Designing a minibinder against PRTRC genetic system protein C

The target is PRTRC genetic system protein C from Edaphobacter, and the sequence used here may be just one domain of it.

Target sequence: MALITTTLPREFILDGRKLADPNPAMSVDEVRTHYTGIYPALNNSSYEEQLTERARTITFTTSIGHKG

The binder is a helical miniprotein of 93 residues.

Starting binder sequence: SVAGYERAVQRNTTRALALAKRFVNRGSKEAERELDELLVATERLRRRVQAAFDAAPASAIRLRIRLRNQIIYADTLIAHIRNVLAEERAKRQ

Computed backbone of the complex, before any changes:
């Protein structure tokens, strides 16, 4: 049965660090803006999203830290 | 109740992020102390949510999913708080 009625929890990753989801209702762009106040390099970041059975993982990659 | 756990995890998340911002940006000793206390409180909350998950009947599919999601959110928050505390303390000596 693939009908899951709940939203998967989101996990945000910056350079291997887990960041709490400030509010599940925020868009990824809003979350990025929230964290730019602490991590200014996020202003120039891209992100990739991966869905697993347990979570929706969003990984930010900064242009300064293009280390892969 | 599961709704109560959801609200508590969200409340702790919101508070922790505000404290983390003050600690990182201003070096507030009060924010650091409150983060330490909130970390302990969140670890306790996580254990309560885990116990509720373990006690839920296997047939309570939606309840178990909601509780599991809160365990994941709580674990992420715990990791986040620990990282903020460790990284900022290392910078300040």
């Amino acid at each position: 049965m693939a009908l899951i009625t709940t939203t998967l929890p989101r996990e945000f990753i910056l350079d291997g660090r887990k960041l709490a989801d400030p509010n599940p209702a925020m868009s990824v762009d809003e979350v990025r803006t929230h964290y730019t106040g602490i991590y200014p390099a996020l202003n120039n970041s891209s992100y990739e999203e991966q869905l697993t059975e347990r979570a929706r993982t969003i990984t930010f990659t900064t242009s300064i830290g293009h280390k892969g | 109740s599961v709704a109560g756990y959801e609200r508590a995890v969200q409340r702790n998340t919101t508070r922790a992020l505000a404290l983390a911002k003050r600690f990182v940006n201003r070096g507030s000793k009060e924010a650091e102390r409150e983060l330490d206390e909130l970390l302990v409180a969140t670890e306790r909350l996580r254990r309560r949510v885990q116990a509720a998950f373990d006690a839920a009947p296997a047939s309570a599919i939606r309840l178990r999913i909601r509780l599991r999601n809160q365990i994941i959110y709580a674990d992420t928050l715990i990791a986040h708080i620990r990282n903020v505390l460790a990284e900022e303390r290392a910078k300040r000596q």

The site on the target takes in the stretch from Thr7 to Glu11, a loop running from Arg17 to Pro24, a mostly helical patch from His34 to Tyr39, and the loop residues Arg54 and Ala55. The binder faces it with its first and third helices. Every structure and every effect on binding described here comes from computation, not from experiment. In each round, a mutation is made in the current lead, meaning the best design so far, and the variant is compared with that lead.

In terms of predicted binding, is the Q10F variant an improvement or a regression over the starting design? Neither; it performs on par. Gln10, on the binder's first helix, forms a hydrogen bond with the backbone of the target's Pro22. Phenylalanine cannot make that bond and only grazes the target's Pro22, Asn23 and Pro24, while the binder's Leu17 slips away from the target's His34. The hydrogen bond therefore seems dispensable, and the starting design remains the lead.

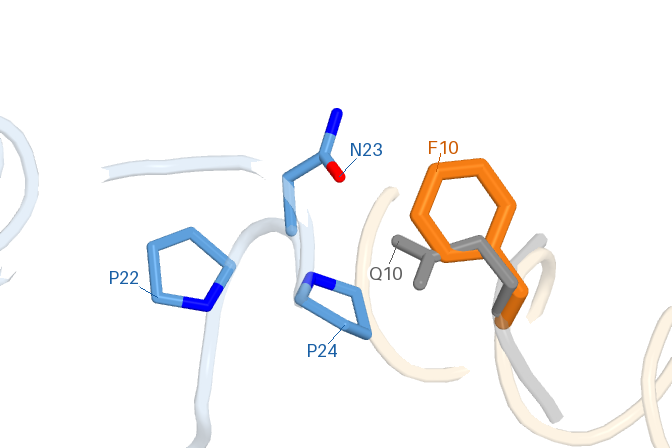
Q10F beside the target's Pro22, Asn23 and Pro24, with the old side chain in gray, the new one in orange and the target's residues in blue. Only one of the repeated predictions is pictured each time, with dashes for its possible hydrogen bonds; the text goes by what most predictions agree on, which may be fewer bonds.

How does the T76S variant fare against the target compared with the current lead? It is predicted to fare about equally. Thr76, on the binder's third helix, only brushes the target's Glu11, Lys18, Leu19 and Ala20, and serine does the same. Elsewhere, the binder's Leu77 settles against the target's Ala20, and its Leu17 loses touch with the target's His34. The methyl group that separates threonine from serine apparently contributes little, and Thr76 stays.

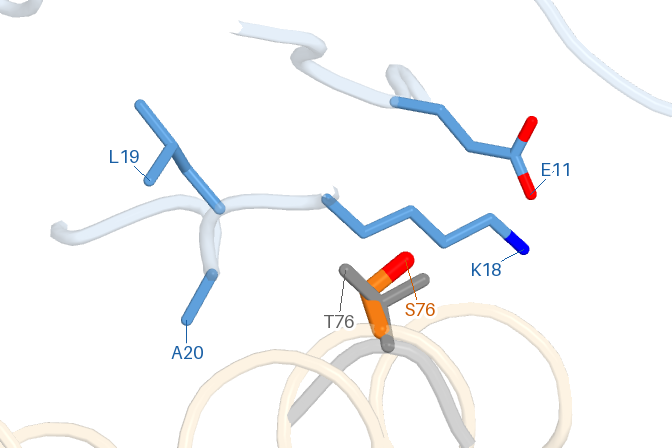
T76S with the target's Glu11, Lys18, Leu19 and Ala20.

Does L77V improve the affinity of this binder for the target? No, predicted affinity drops sharply. Leucine and valine at this third-helix position both make only glancing contact with the target's Ala20, but in the variant the binder's His80 loses its hydrogen bond to the backbone of that alanine. Valine is shorter, branches close to the backbone and is less comfortable in a helix, so it may unsettle this part of the binder. The contacts alone hardly explain so large a loss. Leu77 is retained.

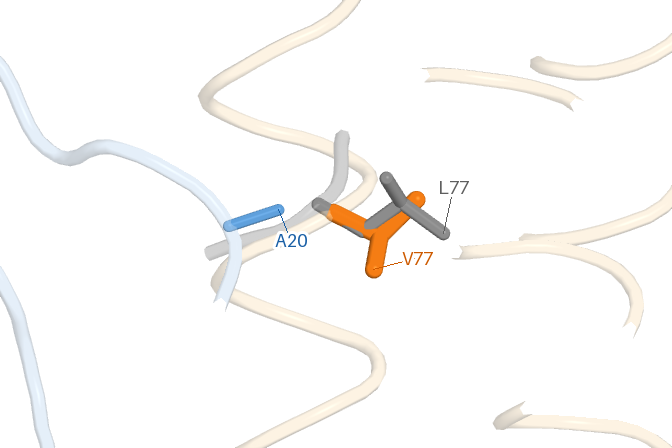
L77V with the target's Ala20.

Where does the Y73W variant land relative to the current lead? Far below it in predicted binding. Tyr73, on the binder's third helix, rests against the target's Pro9 and Asp21 and forms a hydrogen bond with the backbone of Arg10. Tryptophan preserves the Pro9 contact and the backbone bond, but trades Asp21 for Pro24. Since so much survives, the likely problem is fit: a larger ring system with a differently placed donor may sit poorly where tyrosine sits well. The tyrosine stays.

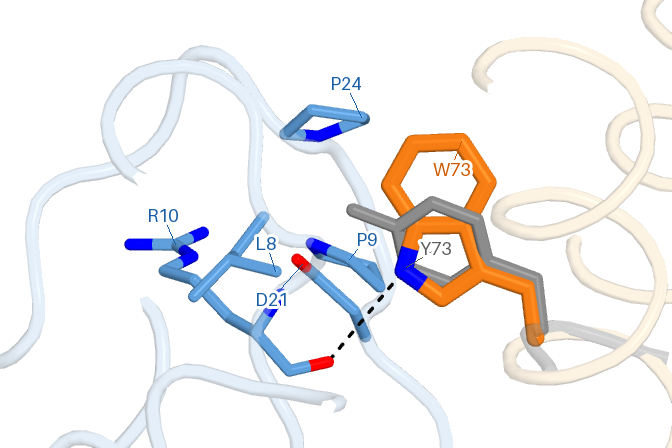
Y73W among the target's Leu8, Pro9, Arg10, Asp21 and Pro24.

What does V24F do to binding? It is predicted to impair it. Val24, on the binder's first helix, leans on the target's Ile38, and phenylalanine touches the same residue without finding another partner. The binder's Leu17 loses the target's His34, but that also happens in earlier rounds at no cost. More plausibly, the aromatic ring is too bulky for a spot that valine already fills, although the contacts do not show this directly. Val24 is kept.

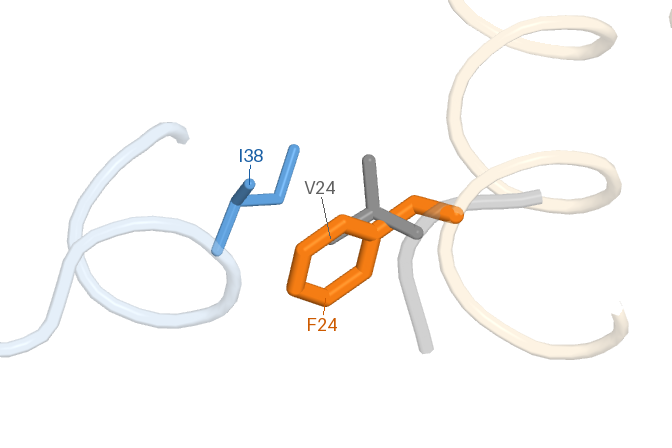
V24F with the target's Ile38.

Would you keep the L17W variant or drop it? Either way; predicted binding holds about level. Leu17, on the binder's first helix, lies against the target's Pro22, His34 and Tyr35. Tryptophan gives up Pro22, reaches Ile38, and hydrogen bonds to both the backbone and the side chain of His34. The binder's Leu77 also closes on the target's Ala20. However, the binder's His80 loses its packing against the target's Ala20 and Tyr35, along with its bond to the Ala20 backbone. Gains and losses appear to cancel, so the lead keeps leucine.

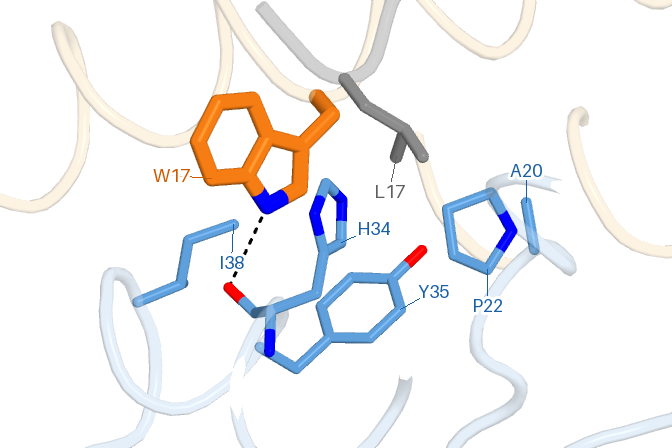
L17W with the target's Ala20, Pro22, His34, Tyr35 and Ile38.

Is the I65K variant an improvement or a regression over the current lead? Neither; its predicted binding is comparable. Ile65, on the binder's third helix, touches the target's Thr6, whereas lysine merely skims Thr7. When a hydrophobic residue can be exchanged for a charged one so cheaply, it probably sits at the rim of the interface, where the charge can stay in water. The mutation is not carried forward.

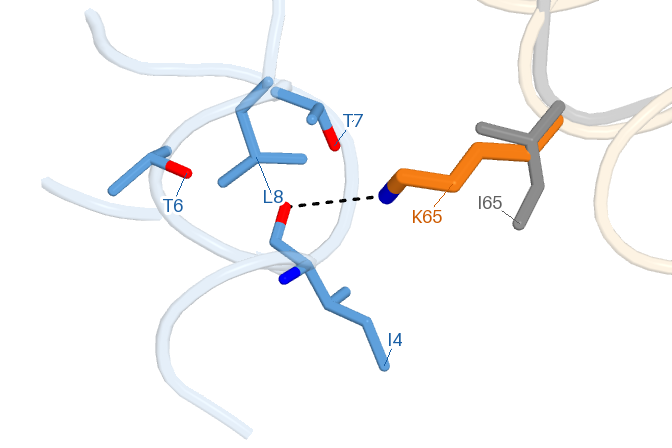
I65K near the target's Ile4, Thr6, Thr7 and Leu8.

How does the I72F variant fare compared with the current lead? It is predicted to fare better. Ile72, on the binder's third helix, contacts only the target's Pro9. Phenylalanine holds that contact and extends to Glu11, Arg54 and Ala55. A flat aromatic ring suits a proline ring and can also lie along the nonpolar stems of charged side chains, so the gain probably comes from covering surface that isoleucine cannot reach. This variant becomes the current lead.

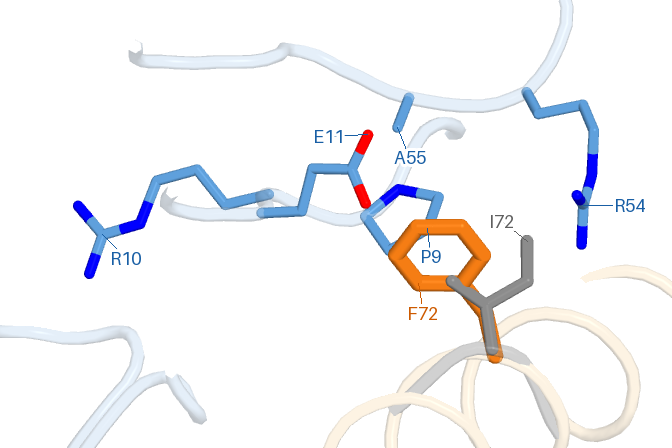
I72F with the target's Pro9, Arg10, Glu11, Arg54 and Ala55.

Does A20I improve the binder's affinity for the target? Yes, predicted affinity improves. The binder's own Ala20, on its first helix, has no lasting contact with the target, but isoleucine is long enough to meet the target's Ile38. Other contacts shift too: the binder's Lys21 gains the target's Gly37, Tyr73 gains Pro24, and Leu77 takes over from His80 in pressing against the target's Ala20. The larger hydrophobic side chain seems to fill a gap and help both helices settle. The current lead now carries A20I/I72F.

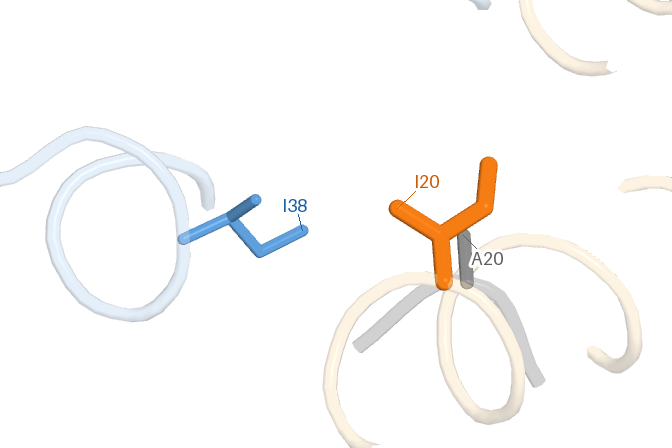
A20I with the target's Ile38.

Where does the F72D variant land relative to the current lead? Below it in predicted binding. In this lead, the binder's Phe72 covers the target's Pro9, Glu11 and Ala55. Aspartate abandons that packing and forms a salt bridge with the target's Arg54, while the binder's Thr76 picks up the target's Lys18. The charge pair evidently does not repay the lost surface. Taken with the isoleucine result, this suggests that broad nonpolar coverage is what counts at position 72, and phenylalanine stays.

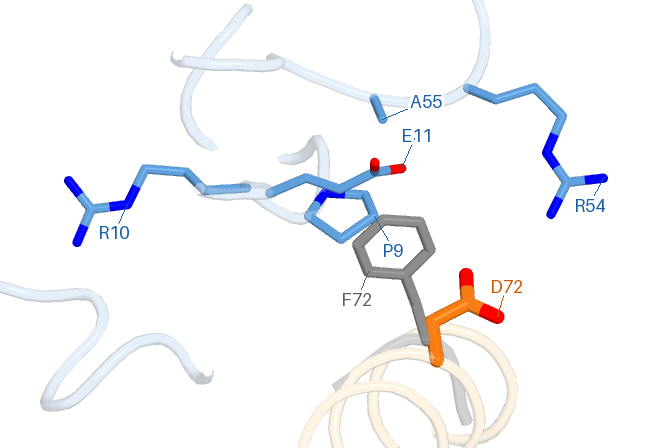
F72D with the target's Pro9, Arg10, Glu11, Arg54 and Ala55.

What does R68A do to binding? It has no appreciable predicted effect. Arg68, on the binder's third helix, lies close to the target's like-charged Arg54 in the starting design, and in the current lead it donates a hydrogen bond to the backbone of the target's Thr7. Alanine makes no persistent contact at all. The bond may be worth little because it is exposed to water and ties down a flexible side chain. The lead is unchanged.

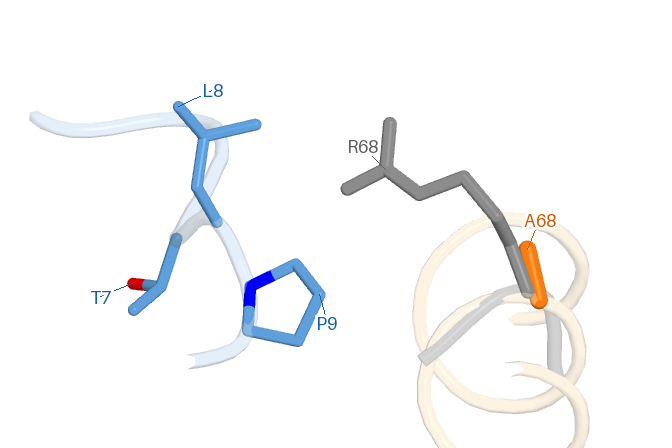
R68A near the target's Thr7, Leu8 and Pro9.

Would you keep the R68I variant or drop it? Either way; binding is not predicted to shift much. Like alanine, isoleucine gives up the hydrogen bond from the binder's Arg68 to the target's Thr7 and finds no regular partner in its place. Extra hydrophobic bulk helps when there is a surface to bury it against, and none seems to be within reach here. Arg68 remains.

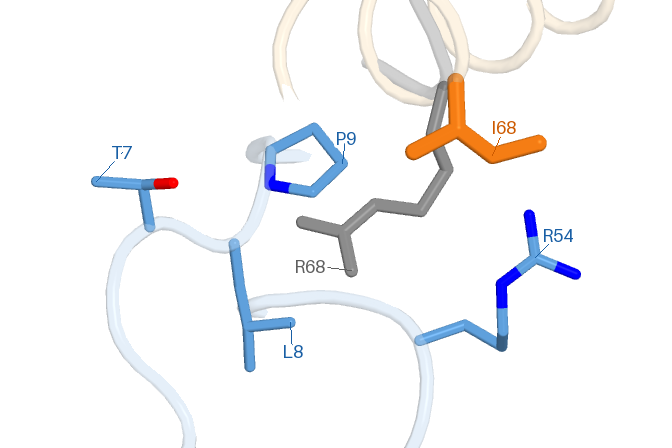
R68I near the target's Thr7, Leu8, Pro9 and Arg54.

In terms of predicted binding, is the K21H variant an improvement or a regression? Neither; it roughly matches the current lead. Lys21, on the binder's first helix, lies across the target's Gly37 and Ile38. Histidine maintains both contacts and adds a hydrogen bond to the Gly37 backbone. A new bond at an exposed edge often just replaces one made with water, which may be why it brings no clear gain. Lysine is retained.

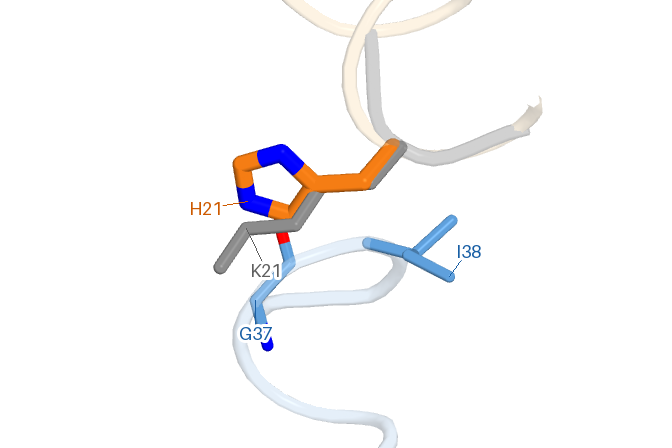
K21H with the target's Gly37 and Ile38.

How does the I20R variant fare compared with the current lead? It is predicted to fare far worse. The binder's Ile20 sits against the target's Ile38, but with arginine in its place the modelling yields no reliable arrangement of the complex, so no new contacts can be described. A reasonable inference is that a long, charged side chain cannot be accommodated against this hydrophobic patch. Isoleucine stays.

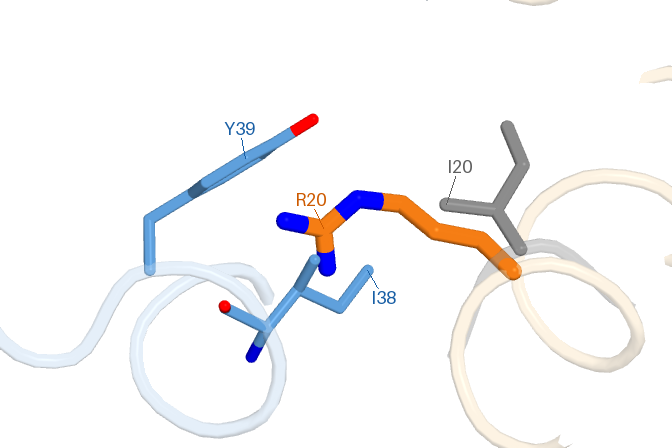
I20R, with the variant superimposed on the earlier design's pose, beside the target's Ile38 and Tyr39.

Does K21Q improve the binder's affinity for the target? No, predicted affinity is steady. Glutamine at the binder's position 21 still touches the target's Ile38, though it lets go of Gly37 and lacks lysine's positive charge. Since lysine, histidine and glutamine all perform alike, neither the charge nor the Gly37 contact appears essential. The lead keeps Lys21.

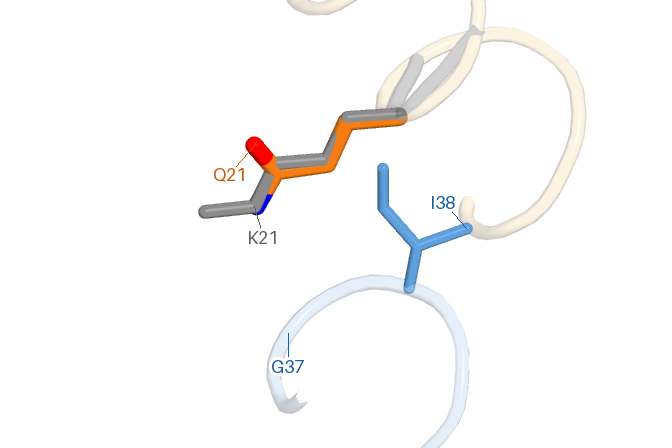
K21Q with the target's Gly37 and Ile38.

Where does the R68K variant land relative to the current lead? On par in predicted binding. Lysine preserves the positive charge of the binder's Arg68, but it loses the hydrogen bond to the target's Thr7 backbone and makes no stable contact of its own. Small, hydrophobic and charged replacements all give the same outcome, which suggests that position 68 contributes little. Arginine is left in place.

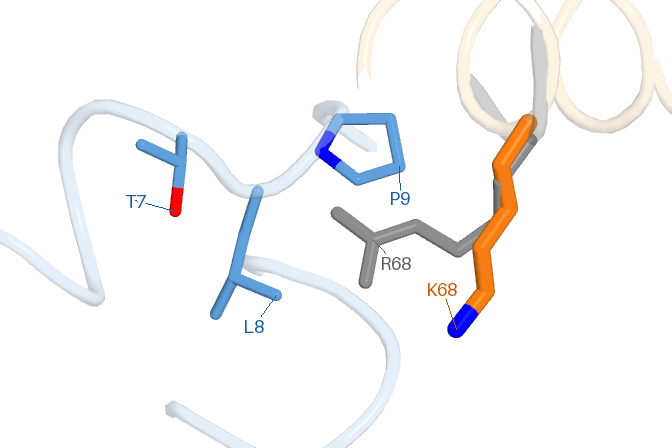
R68K near the target's Thr7, Leu8 and Pro9.

What does I20Q do to binding? It is predicted to impair it. Like isoleucine, glutamine at the binder's position 20 touches the target's Ile38, and it adds a hydrogen bond to Tyr39. The binder's His80 also regains its packing against the target's Ala20. Further along the first helix, however, Lys21 loses the target's Gly37, Val24 loses Ile38, and Asn25 loses a hydrogen bond to the Gly37 backbone. The polar amide seems to loosen this end of the helix from the target. Together with the alanine and arginine results, this points to a need for a sizeable nonpolar side chain, and Ile20 stays.

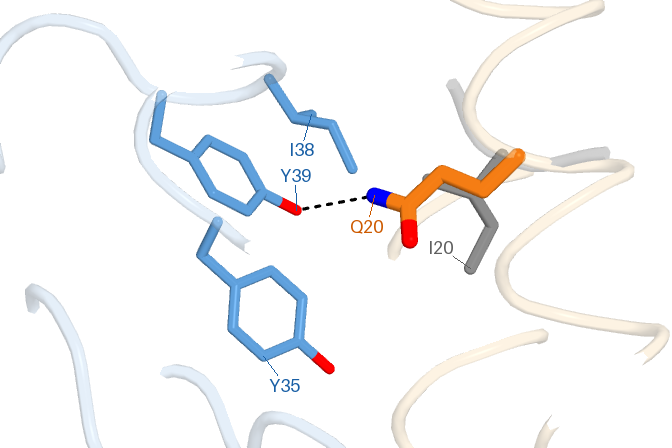
I20Q with the target's Tyr35, Ile38 and Tyr39.

Would you keep the Y73L variant or drop it? Drop it; predicted binding suffers badly. In the current lead, the binder's Tyr73 nestles against the target's Pro9, Asp21 and Pro24 while bonding to the Arg10 backbone. With leucine, no trustworthy model of the complex emerges. Leucine has neither the ring nor the hydroxyl, and tryptophan does poorly despite being aromatic and keeping the bond, so the site probably depends on tyrosine's particular shape and polar tip together. Tyr73 is retained.

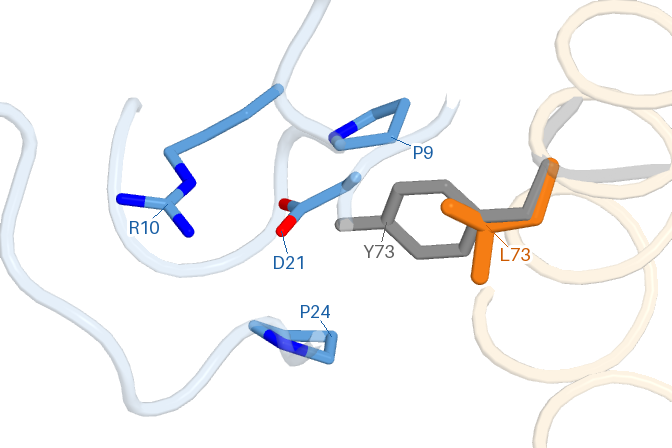
Y73L, with the variant superimposed on the earlier design's pose, among the target's Pro9, Arg10, Asp21 and Pro24.

The best design overall is the A20I/I72F variant. It is predicted to bind far better than the starting design, and its interface is modelled with confidence.

Final binder sequence: SVAGYERAVQRNTTRALALIKRFVNRGSKEAERELDELLVATERLRRRVQAAFDAAPASAIRLRIRLRNQIFYADTLIAHIRNVLAEERAKRQ

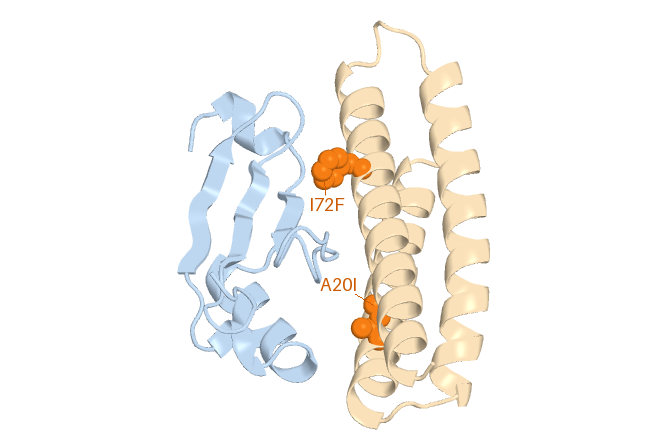
The whole final complex, with the target in pale blue, the binder in pale orange and the side chains changed by A20I/I72F as orange spheres.

The predictions favor a binder that covers two nonpolar areas of this target with well-fitted side chains. Around the target's Pro9, they favor phenylalanine at binder position 72, spreading toward Glu11 and Ala55, and tyrosine at 73, which also bonds to the Arg10 backbone. At the target's Ile38, they favor a branched hydrophobic residue such as isoleucine at binder position 20, with a compact valine at 24. Between these areas, leucine is preferred to valine at binder position 77, next to the target's Ala20.

The final model also has the binder's Asn69 bonding to the target's Thr7 backbone, His80 bonding to the Ala20 backbone and Tyr39, and Glu87 forming a salt bridge with Arg17, although no round mutates these binder residues. Binder positions 10, 17, 21, 65, 68 and 76 tolerate the replacements tried without gaining from them. The predictions argue against charged or polar residues at 20, aspartate at 72, a bulky ring at 24, and tryptophan or leucine at 73. Above all, they disfavor trading close nonpolar packing for a new hydrogen bond or salt bridge.